Side-chain changes in a nanobody directed at a DUF4936 protein

The target is a DUF4936 domain-containing protein from Pseudomonadota: MTVRIDYFVYYRIEAGREAELLAALATMQASLHAATGIAGRVRRRLDDPSTWMESYEGVSDQYEFEIELGSHAFRHGLYELLAEGSRRHMERFRAPG

The starting binder is a nanobody (VHH) of 116 residues: QLQLVESGGGLVQAGGSMRLSCAASGTLIDVMVGWHRQAPGKQRELVAKIWGGLTVYDDSVKGRFTISRDNTKNTVYLQMNSLKVEDTAVYYCAANDLGAGNKRYWGQGTQVTVSS

The predicted pose of the binder on its target:
Amino acid sequence: MTVRIDYFVYYRIEAGREAELLAALATMQASLHAATGIAGRVRRRLDDPSTWMESYEGVSDQYEFEIELGSHAFRHGLYELLAEGSRRHMERFRAPG
Amino acid sequence: QLQLVESGGGLVQAGGSMRLSCAASGTLIDVMVGWHRQAPGKQRELVAKIWGGLTVYDDSVKGRFTISRDNTKNTVYLQMNSLKVEDTAVYYCAANDLGAGNKRYWGQGTQVTVSS
């Protein structure tokens, strides 16, 4: 039985860069999926539309995945899209049992 | 507040080499640094960027340009080899301080002119 980890990555984007973000995330998540086998999803915070969240579920190799996630975010320009004063925040969760 | 000063630009013959330097007023640890260029009548474009051990290059400069960093001197370099007339531009250093809320800083630029 392998422990599975779910990742949720959230940050703020300046108004007007939404289409640019979605294009970058599409290529980054496809590239990351090819490298890791883990599909990503994207959500926008209901109560604060400047806040976006990526999710990646069912990860079994935590160390390798976190390295790949960071390198793919850098290569695909996601840091350049952050609003000033924002960071890529990461939360990690596992199944309760 | 991070200040960036570019140097090393000038006139060079096509096929020649040149090294640009970007000296920072503070630490470049946890700072993403990039070289951008702007040719006359064109928009500023990314040439290369570096963060930790990771680098990215524009396709037009791959194999010819190398970005590197010396953290003890708070300096980033762009080694430009096999220069082409198309590389003529003002080259700007830019930094994103990921440890200080991703604030972005630009240098004043240095002119690179490649003659045929």

Residues are numbered sequentially along each chain, without an antibody numbering scheme. The site on the target has a helical part, which includes Ser71, Phe74, Arg75, Tyr79 and Glu80, and a loop running from Leu82 to Arg87, with Arg17 nearby. It offers aromatic rings, charged side chains and exposed backbone to the nanobody's binding loops, CDR1, CDR2 and CDR3.

Every structure and every shift in binding described here is a computed prediction, unconfirmed by measurement. Each variant is made from, and compared with, the best design so far, which we call the template.

We begin with M32H in CDR1, where the binder's Met32 lies against Phe74 and Glu80 of the target. In this variant, predicted recognition of the target is poorer. No reliable bound arrangement emerges, so the histidine's contacts are unknown. A polar ring is probably a poor substitute for a nonpolar chain beside Phe74.

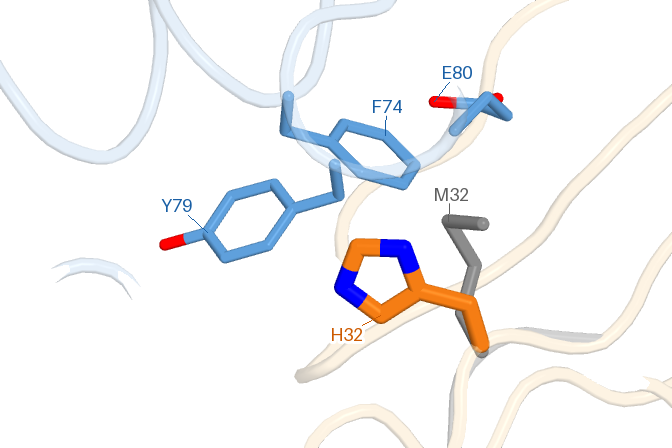
M32H overlaid on the template's pose, with the old side chain in gray, the new one in orange, and target residues Phe74, Tyr79 and Glu80 in blue. Throughout, dashed lines are the polar contacts of just the one model drawn; the text counts only contacts that most of the models share.

The change L98E replaces a CDR3 leucine that rests on the target's Tyr79. It is predicted to weaken the interaction greatly, and the binder can no longer be placed with confidence. A likely reason is the cost of drawing a charged carboxylate out of water to meet an aromatic ring.

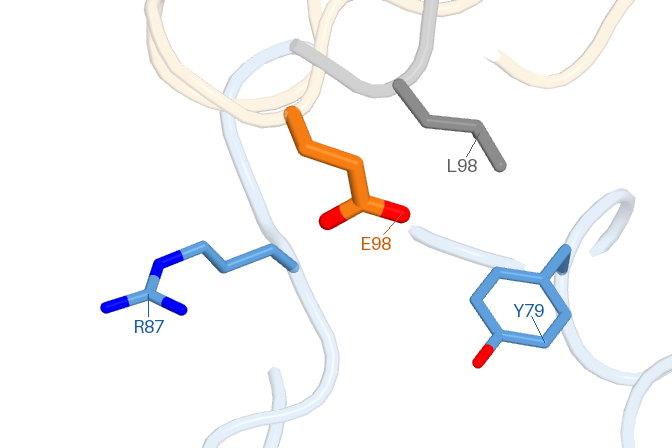
L98E, shown with target residues Tyr79 and Arg87.

M32I returns to the methionine that touches the target's Phe74 and Glu80. With isoleucine in place, modelled binding is much stronger, and this variant becomes the template. Ile32 keeps the contact with Phe74 and meets Tyr79 in place of Glu80. Its compact, branched side chain seems to suit the two rings, and it has less flexibility to lose on binding.

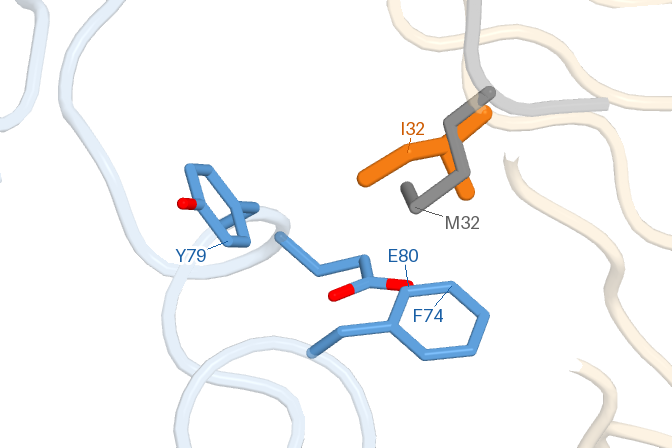
M32I, shown with target residues Phe74, Tyr79 and Glu80.

In CDR3, N96I alters an asparagine that only grazes Tyr79 and Glu80 of the target. When introduced into this binder, it improves predicted binding and is carried forward. Ile96 packs against Glu80, although the salt bridge from the binder's Lys103 to the target's Glu84 is lost. Glutamate has a nonpolar stem beneath its charge, and closer packing there may outweigh the lost ion pair.

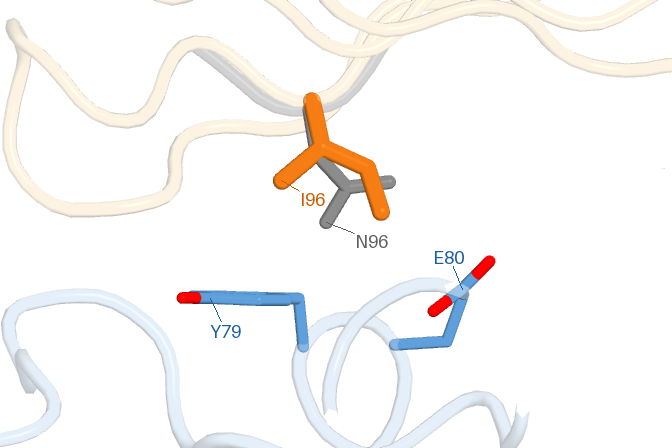
N96I, shown with target residues Tyr79 and Glu80.

Next is R104V. The binder's Arg104 donates hydrogen bonds to the target backbone at Glu80 and Leu82, makes a backbone hydrogen bond to Glu84, and sits near the like charge of Arg17. If we introduce valine, we expect far looser binding. Val104 has no lasting contact with the target. The hydrogen bonds are apparently worth much more than any relief from charge repulsion.

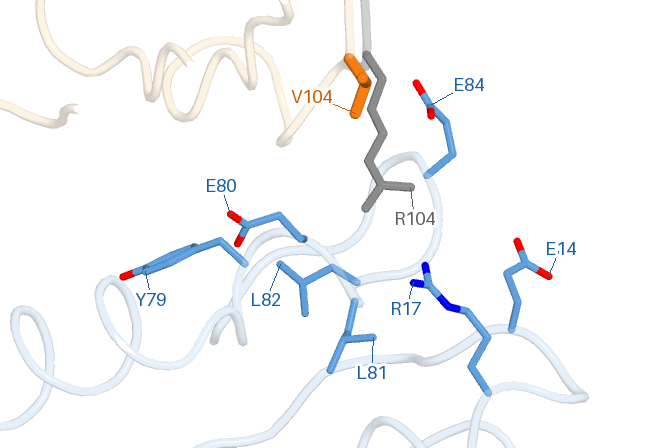
R104V, shown with target residues including Arg17, Glu80, Leu82 and Glu84.

K103Y changes the neighboring lysine, which in this template only brushes the target's Glu84. The change is predicted to leave affinity about where it was. Tyr103 does lie against Glu84 and Gly85, but added contact with this polar stretch of loop seems to bring little net benefit. The template keeps Lys103.

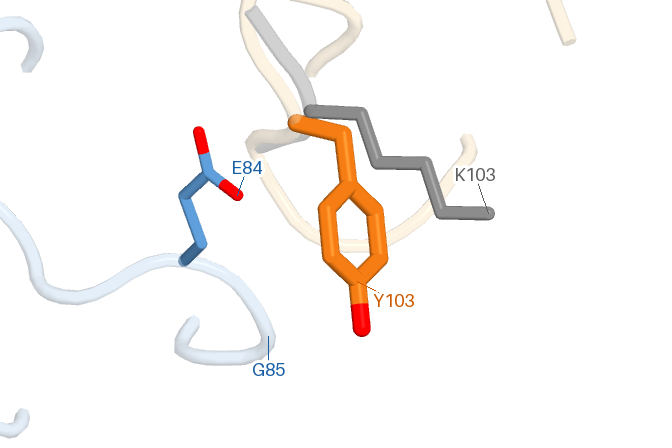
K103Y, shown with target residues Glu84 and Gly85.

In CDR2, T55K replaces a threonine in marginal contact with the target's Phe74. Computed recognition of the target is essentially unchanged. The lysine is just as peripheral, which suggests that its extra length and charge find no partner, and the change is not kept.

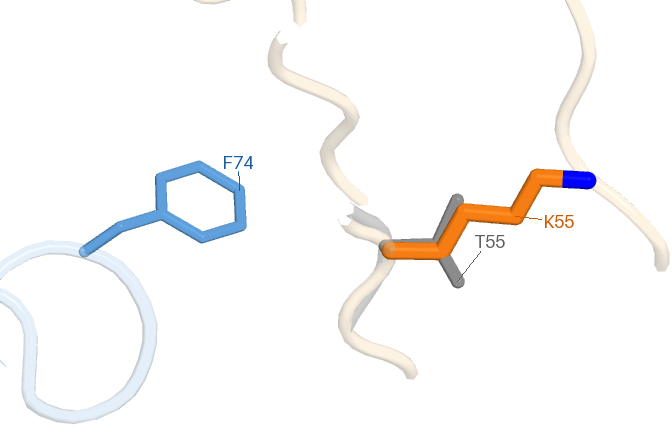
T55K, shown with target residue Phe74.

I32W puts the largest side chain where the binder's Ile32 meets Phe74 and Tyr79 of the target. The modelled interaction is much weaker. Trp32 touches Phe74 and Glu80 but not Tyr79. Elsewhere, the binder's Trp51 loses its packing against Tyr79, and its Ile96 loses that against Glu80. The bulky indole probably pushes the surrounding surfaces apart, so that one oversized residue also costs the contacts of its neighbors.

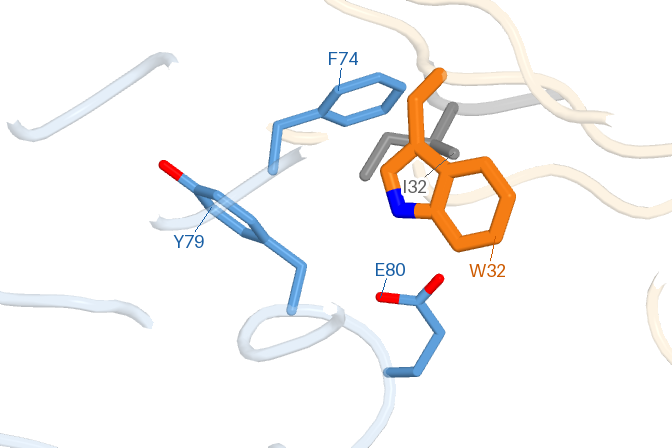
I32W, shown with target residues Phe74, Tyr79 and Glu80.

L98N exchanges the leucine on the target's Tyr79 for a neutral, polar residue of similar size. With asparagine in place, predicted binding is weaker than for the template. Asn98 still lies against Tyr79, so the difference is likely to be in the kind of contact: an amide gains less than a hydrocarbon from being buried against a ring.

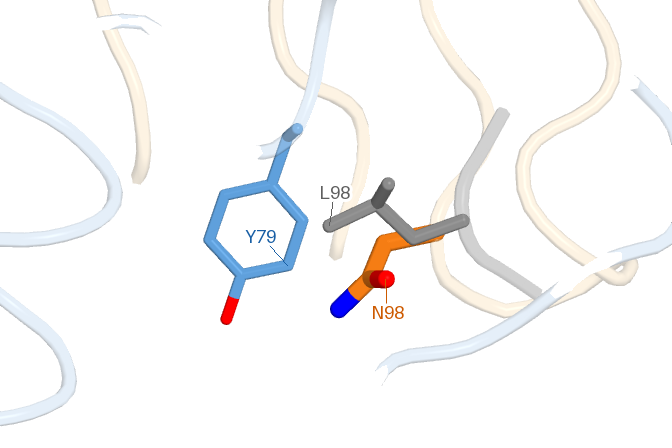
L98N, shown with target residue Tyr79.

The change I50N affects a CDR2 isoleucine that scarcely reaches the target's Phe74. Introduced into the template, it impairs computed binding. Asn50 has the same marginal contact, so the interface does not explain the result. The isoleucine may help to support CDR2 from within the nanobody.

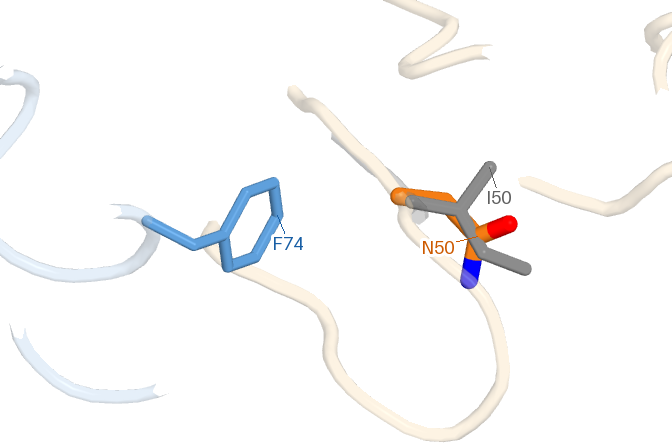
I50N, shown with target residue Phe74.

I96S shortens the binder side chain that packs against the target's Glu80. If we make this change, the prediction is looser binding. Ser96 makes no persistent contact. The binder's Lys49 now packs against Glu80, its Val56 loses contact with the target's Arg75, and its Arg104 is no longer close to the target's Arg17. These shifts suggest that the interface resettles without making up for the missing isoleucine.

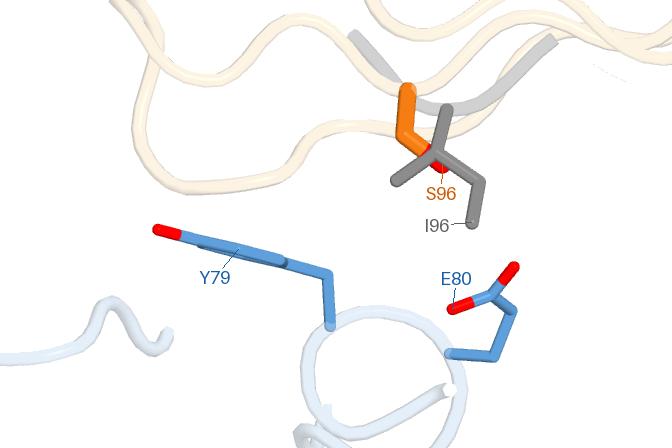
I96S, shown with target residues Tyr79 and Glu80.

Now consider K49A in CDR2. Lys49 lies along the target's Phe74, donates a hydrogen bond to that residue's backbone, and forms a salt bridge with Glu80. Compared with the template, the variant is predicted to have sharply reduced affinity. Its position on the target is uncertain, but a methyl group can make neither polar interaction and offers little packing, which plausibly accounts for the loss.

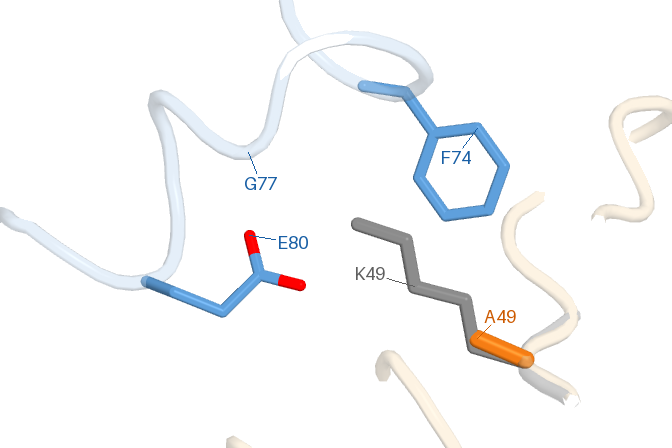
K49A overlaid on the template's pose, with target residues Phe74, Gly77 and Glu80.

I32V trims one carbon from the isoleucine that touches the target's Phe74 and Tyr79. In this variant, modelled recognition is poorer. Val32 retains Phe74 but no longer reaches Tyr79, and the binder's Trp51 loses Tyr79 as well. Valine is also branched and nonpolar, so size appears to matter here, with valine too short and tryptophan too large.

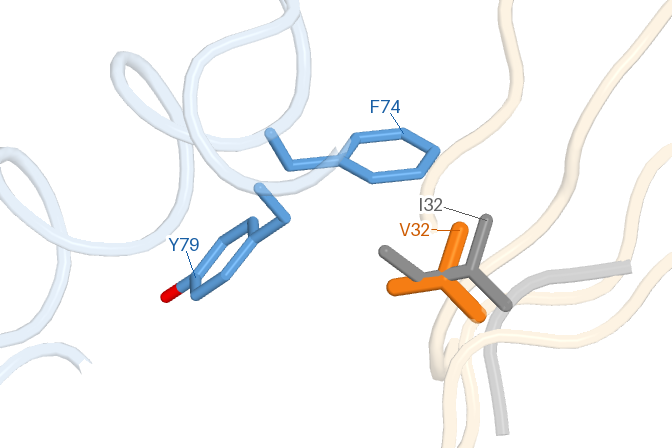
I32V, shown with target residues Phe74 and Tyr79.

K49F substitutes an aromatic ring for the lysine that engages the target's Phe74 and Glu80. It severely weakens the predicted interaction, and no dependable complex is obtained. Phenylalanine could in principle pack with Phe74, but it can neither bond to the backbone nor pair with Glu80, and its width may be a further obstacle.

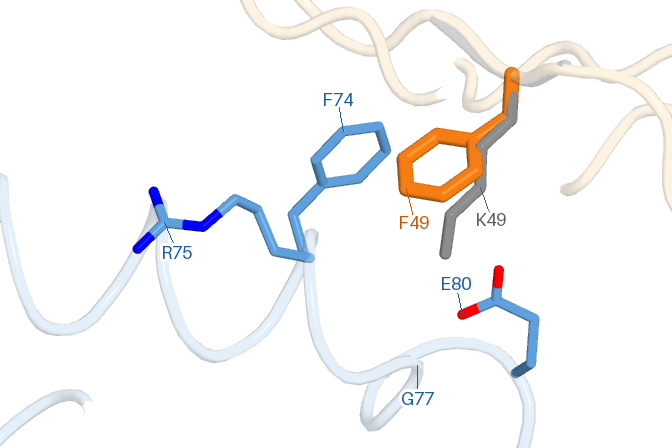
K49F overlaid on the template's pose, with target residues Phe74, Arg75, Gly77 and Glu80.

G99S adds a small side chain at a CDR3 glycine that has no stable contact with the target. With serine in place, computed binding is about the same. Ser99 also stays clear of the target. The loop seems to tolerate it without gaining anything, and the template retains glycine.

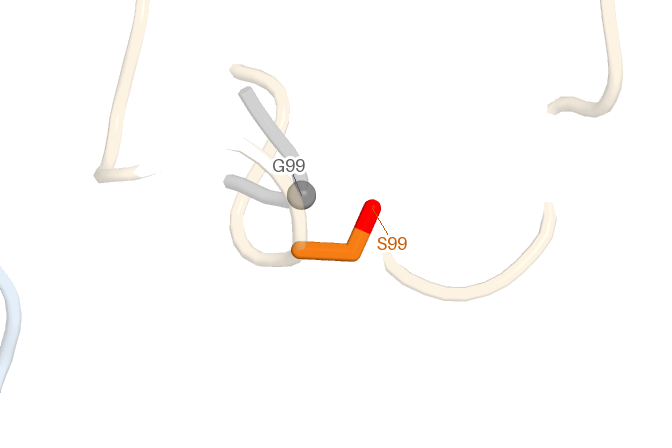
G99S, with no target residue near enough to be drawn.

K49M offers an uncharged chain of similar shape in place of the lysine that contacts the target's Phe74 and Glu80. In this binder, it greatly impairs predicted binding, and the bound arrangement is again unresolved. Because methionine keeps much of lysine's length and flexibility, the comparison is informative. Together with alanine and phenylalanine, it points to the charged amino group as the feature this position needs.

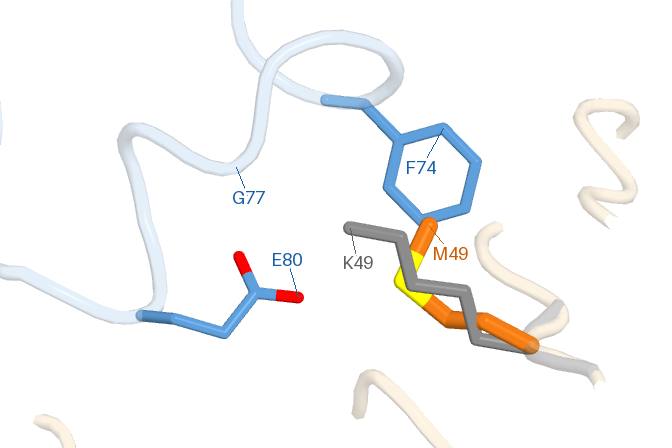
K49M overlaid on the template's pose, with target residues Phe74, Gly77 and Glu80.

L98F places a ring where the binder's Leu98 rests on the target's Tyr79. If we introduce it, we expect looser binding. Phe98 still packs against Tyr79, so the contacts alone do not show why. Since glutamate and asparagine also fall short, the position probably favors leucine's shape as well as its nonpolar character.

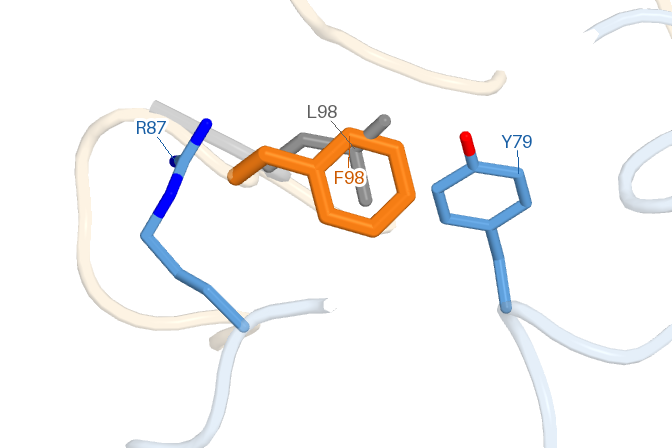
L98F, shown with target residues Tyr79 and Arg87.

N102S shortens a CDR3 asparagine that lies against the target's Leu82. Compared with the template, it is predicted to enhance affinity, and it is kept. Ser102 preserves the Leu82 contact and adds a hydrogen bond to the backbone of the target's Ser86. The shorter side chain seems to put its hydroxyl at a suitable distance from this loop.

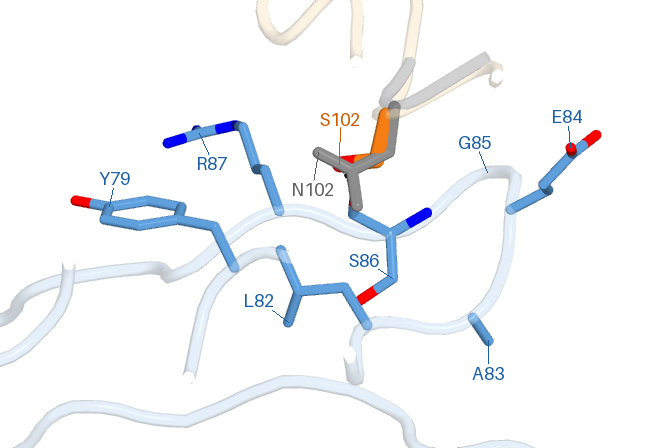
N102S, shown with target residue Tyr79 and the target loop from Leu82 to Arg87.

The best design overall combines M32I, N96I and N102S. It is predicted to bind far better than the starting nanobody, and its interface is modelled with confidence.

Its sequence is: QLQLVESGGGLVQAGGSMRLSCAASGTLIDVIVGWHRQAPGKQRELVAKIWGGLTVYDDSVKGRFTISRDNTKNTVYLQMNSLKVEDTAVYYCAAIDLGAGSKRYWGQGTQVTVSS

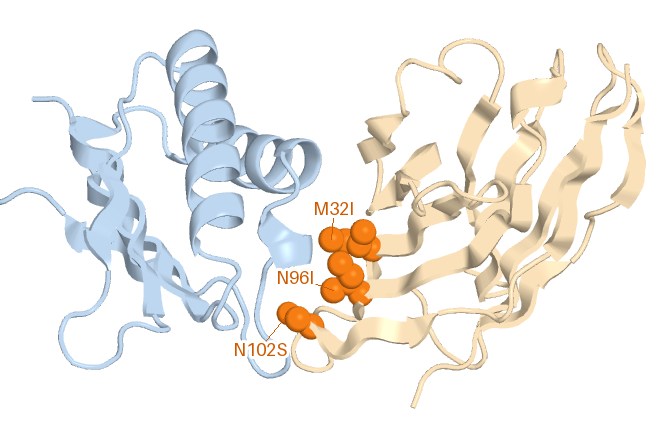
The whole final complex, with the target in pale blue, the binder in pale orange, and the side chains that differ from the start as orange spheres.

The predictions favor a binder that covers the target's Phe74 and Tyr79 with nonpolar side chains of closely matched size. Among the residues tried, isoleucine is best at binder position 32, where it reaches both rings, leucine at 98, against Tyr79, and isoleucine at 96, against Glu80. The binder's Trp51, Leu54 and Val56 complete the packing around Phe74, although no variant tests them.

Beside this patch, the predictions favor polar groups with definite partners. Binder position 49 calls for lysine, which pairs with the target's Glu80 and bonds to the backbone of Phe74. Arginine at 104 bonds to the target backbone at Tyr79, Glu80 and Leu82 in the final model. Serine at 102 reaches the backbone of the target's Ser86, next to a backbone hydrogen bond between the binder's Gly101 and the target's Gly85.

The changes to avoid in the binder, on these predictions, are nonpolar replacements for Lys49 or Arg104, a bulkier, shorter or polar residue for Ile32, an acidic, polar or aromatic residue for Leu98, and small polar residues at 50 or 96. The changes tried at 55, 99 and 103 make little difference to predicted binding, even where they add contact.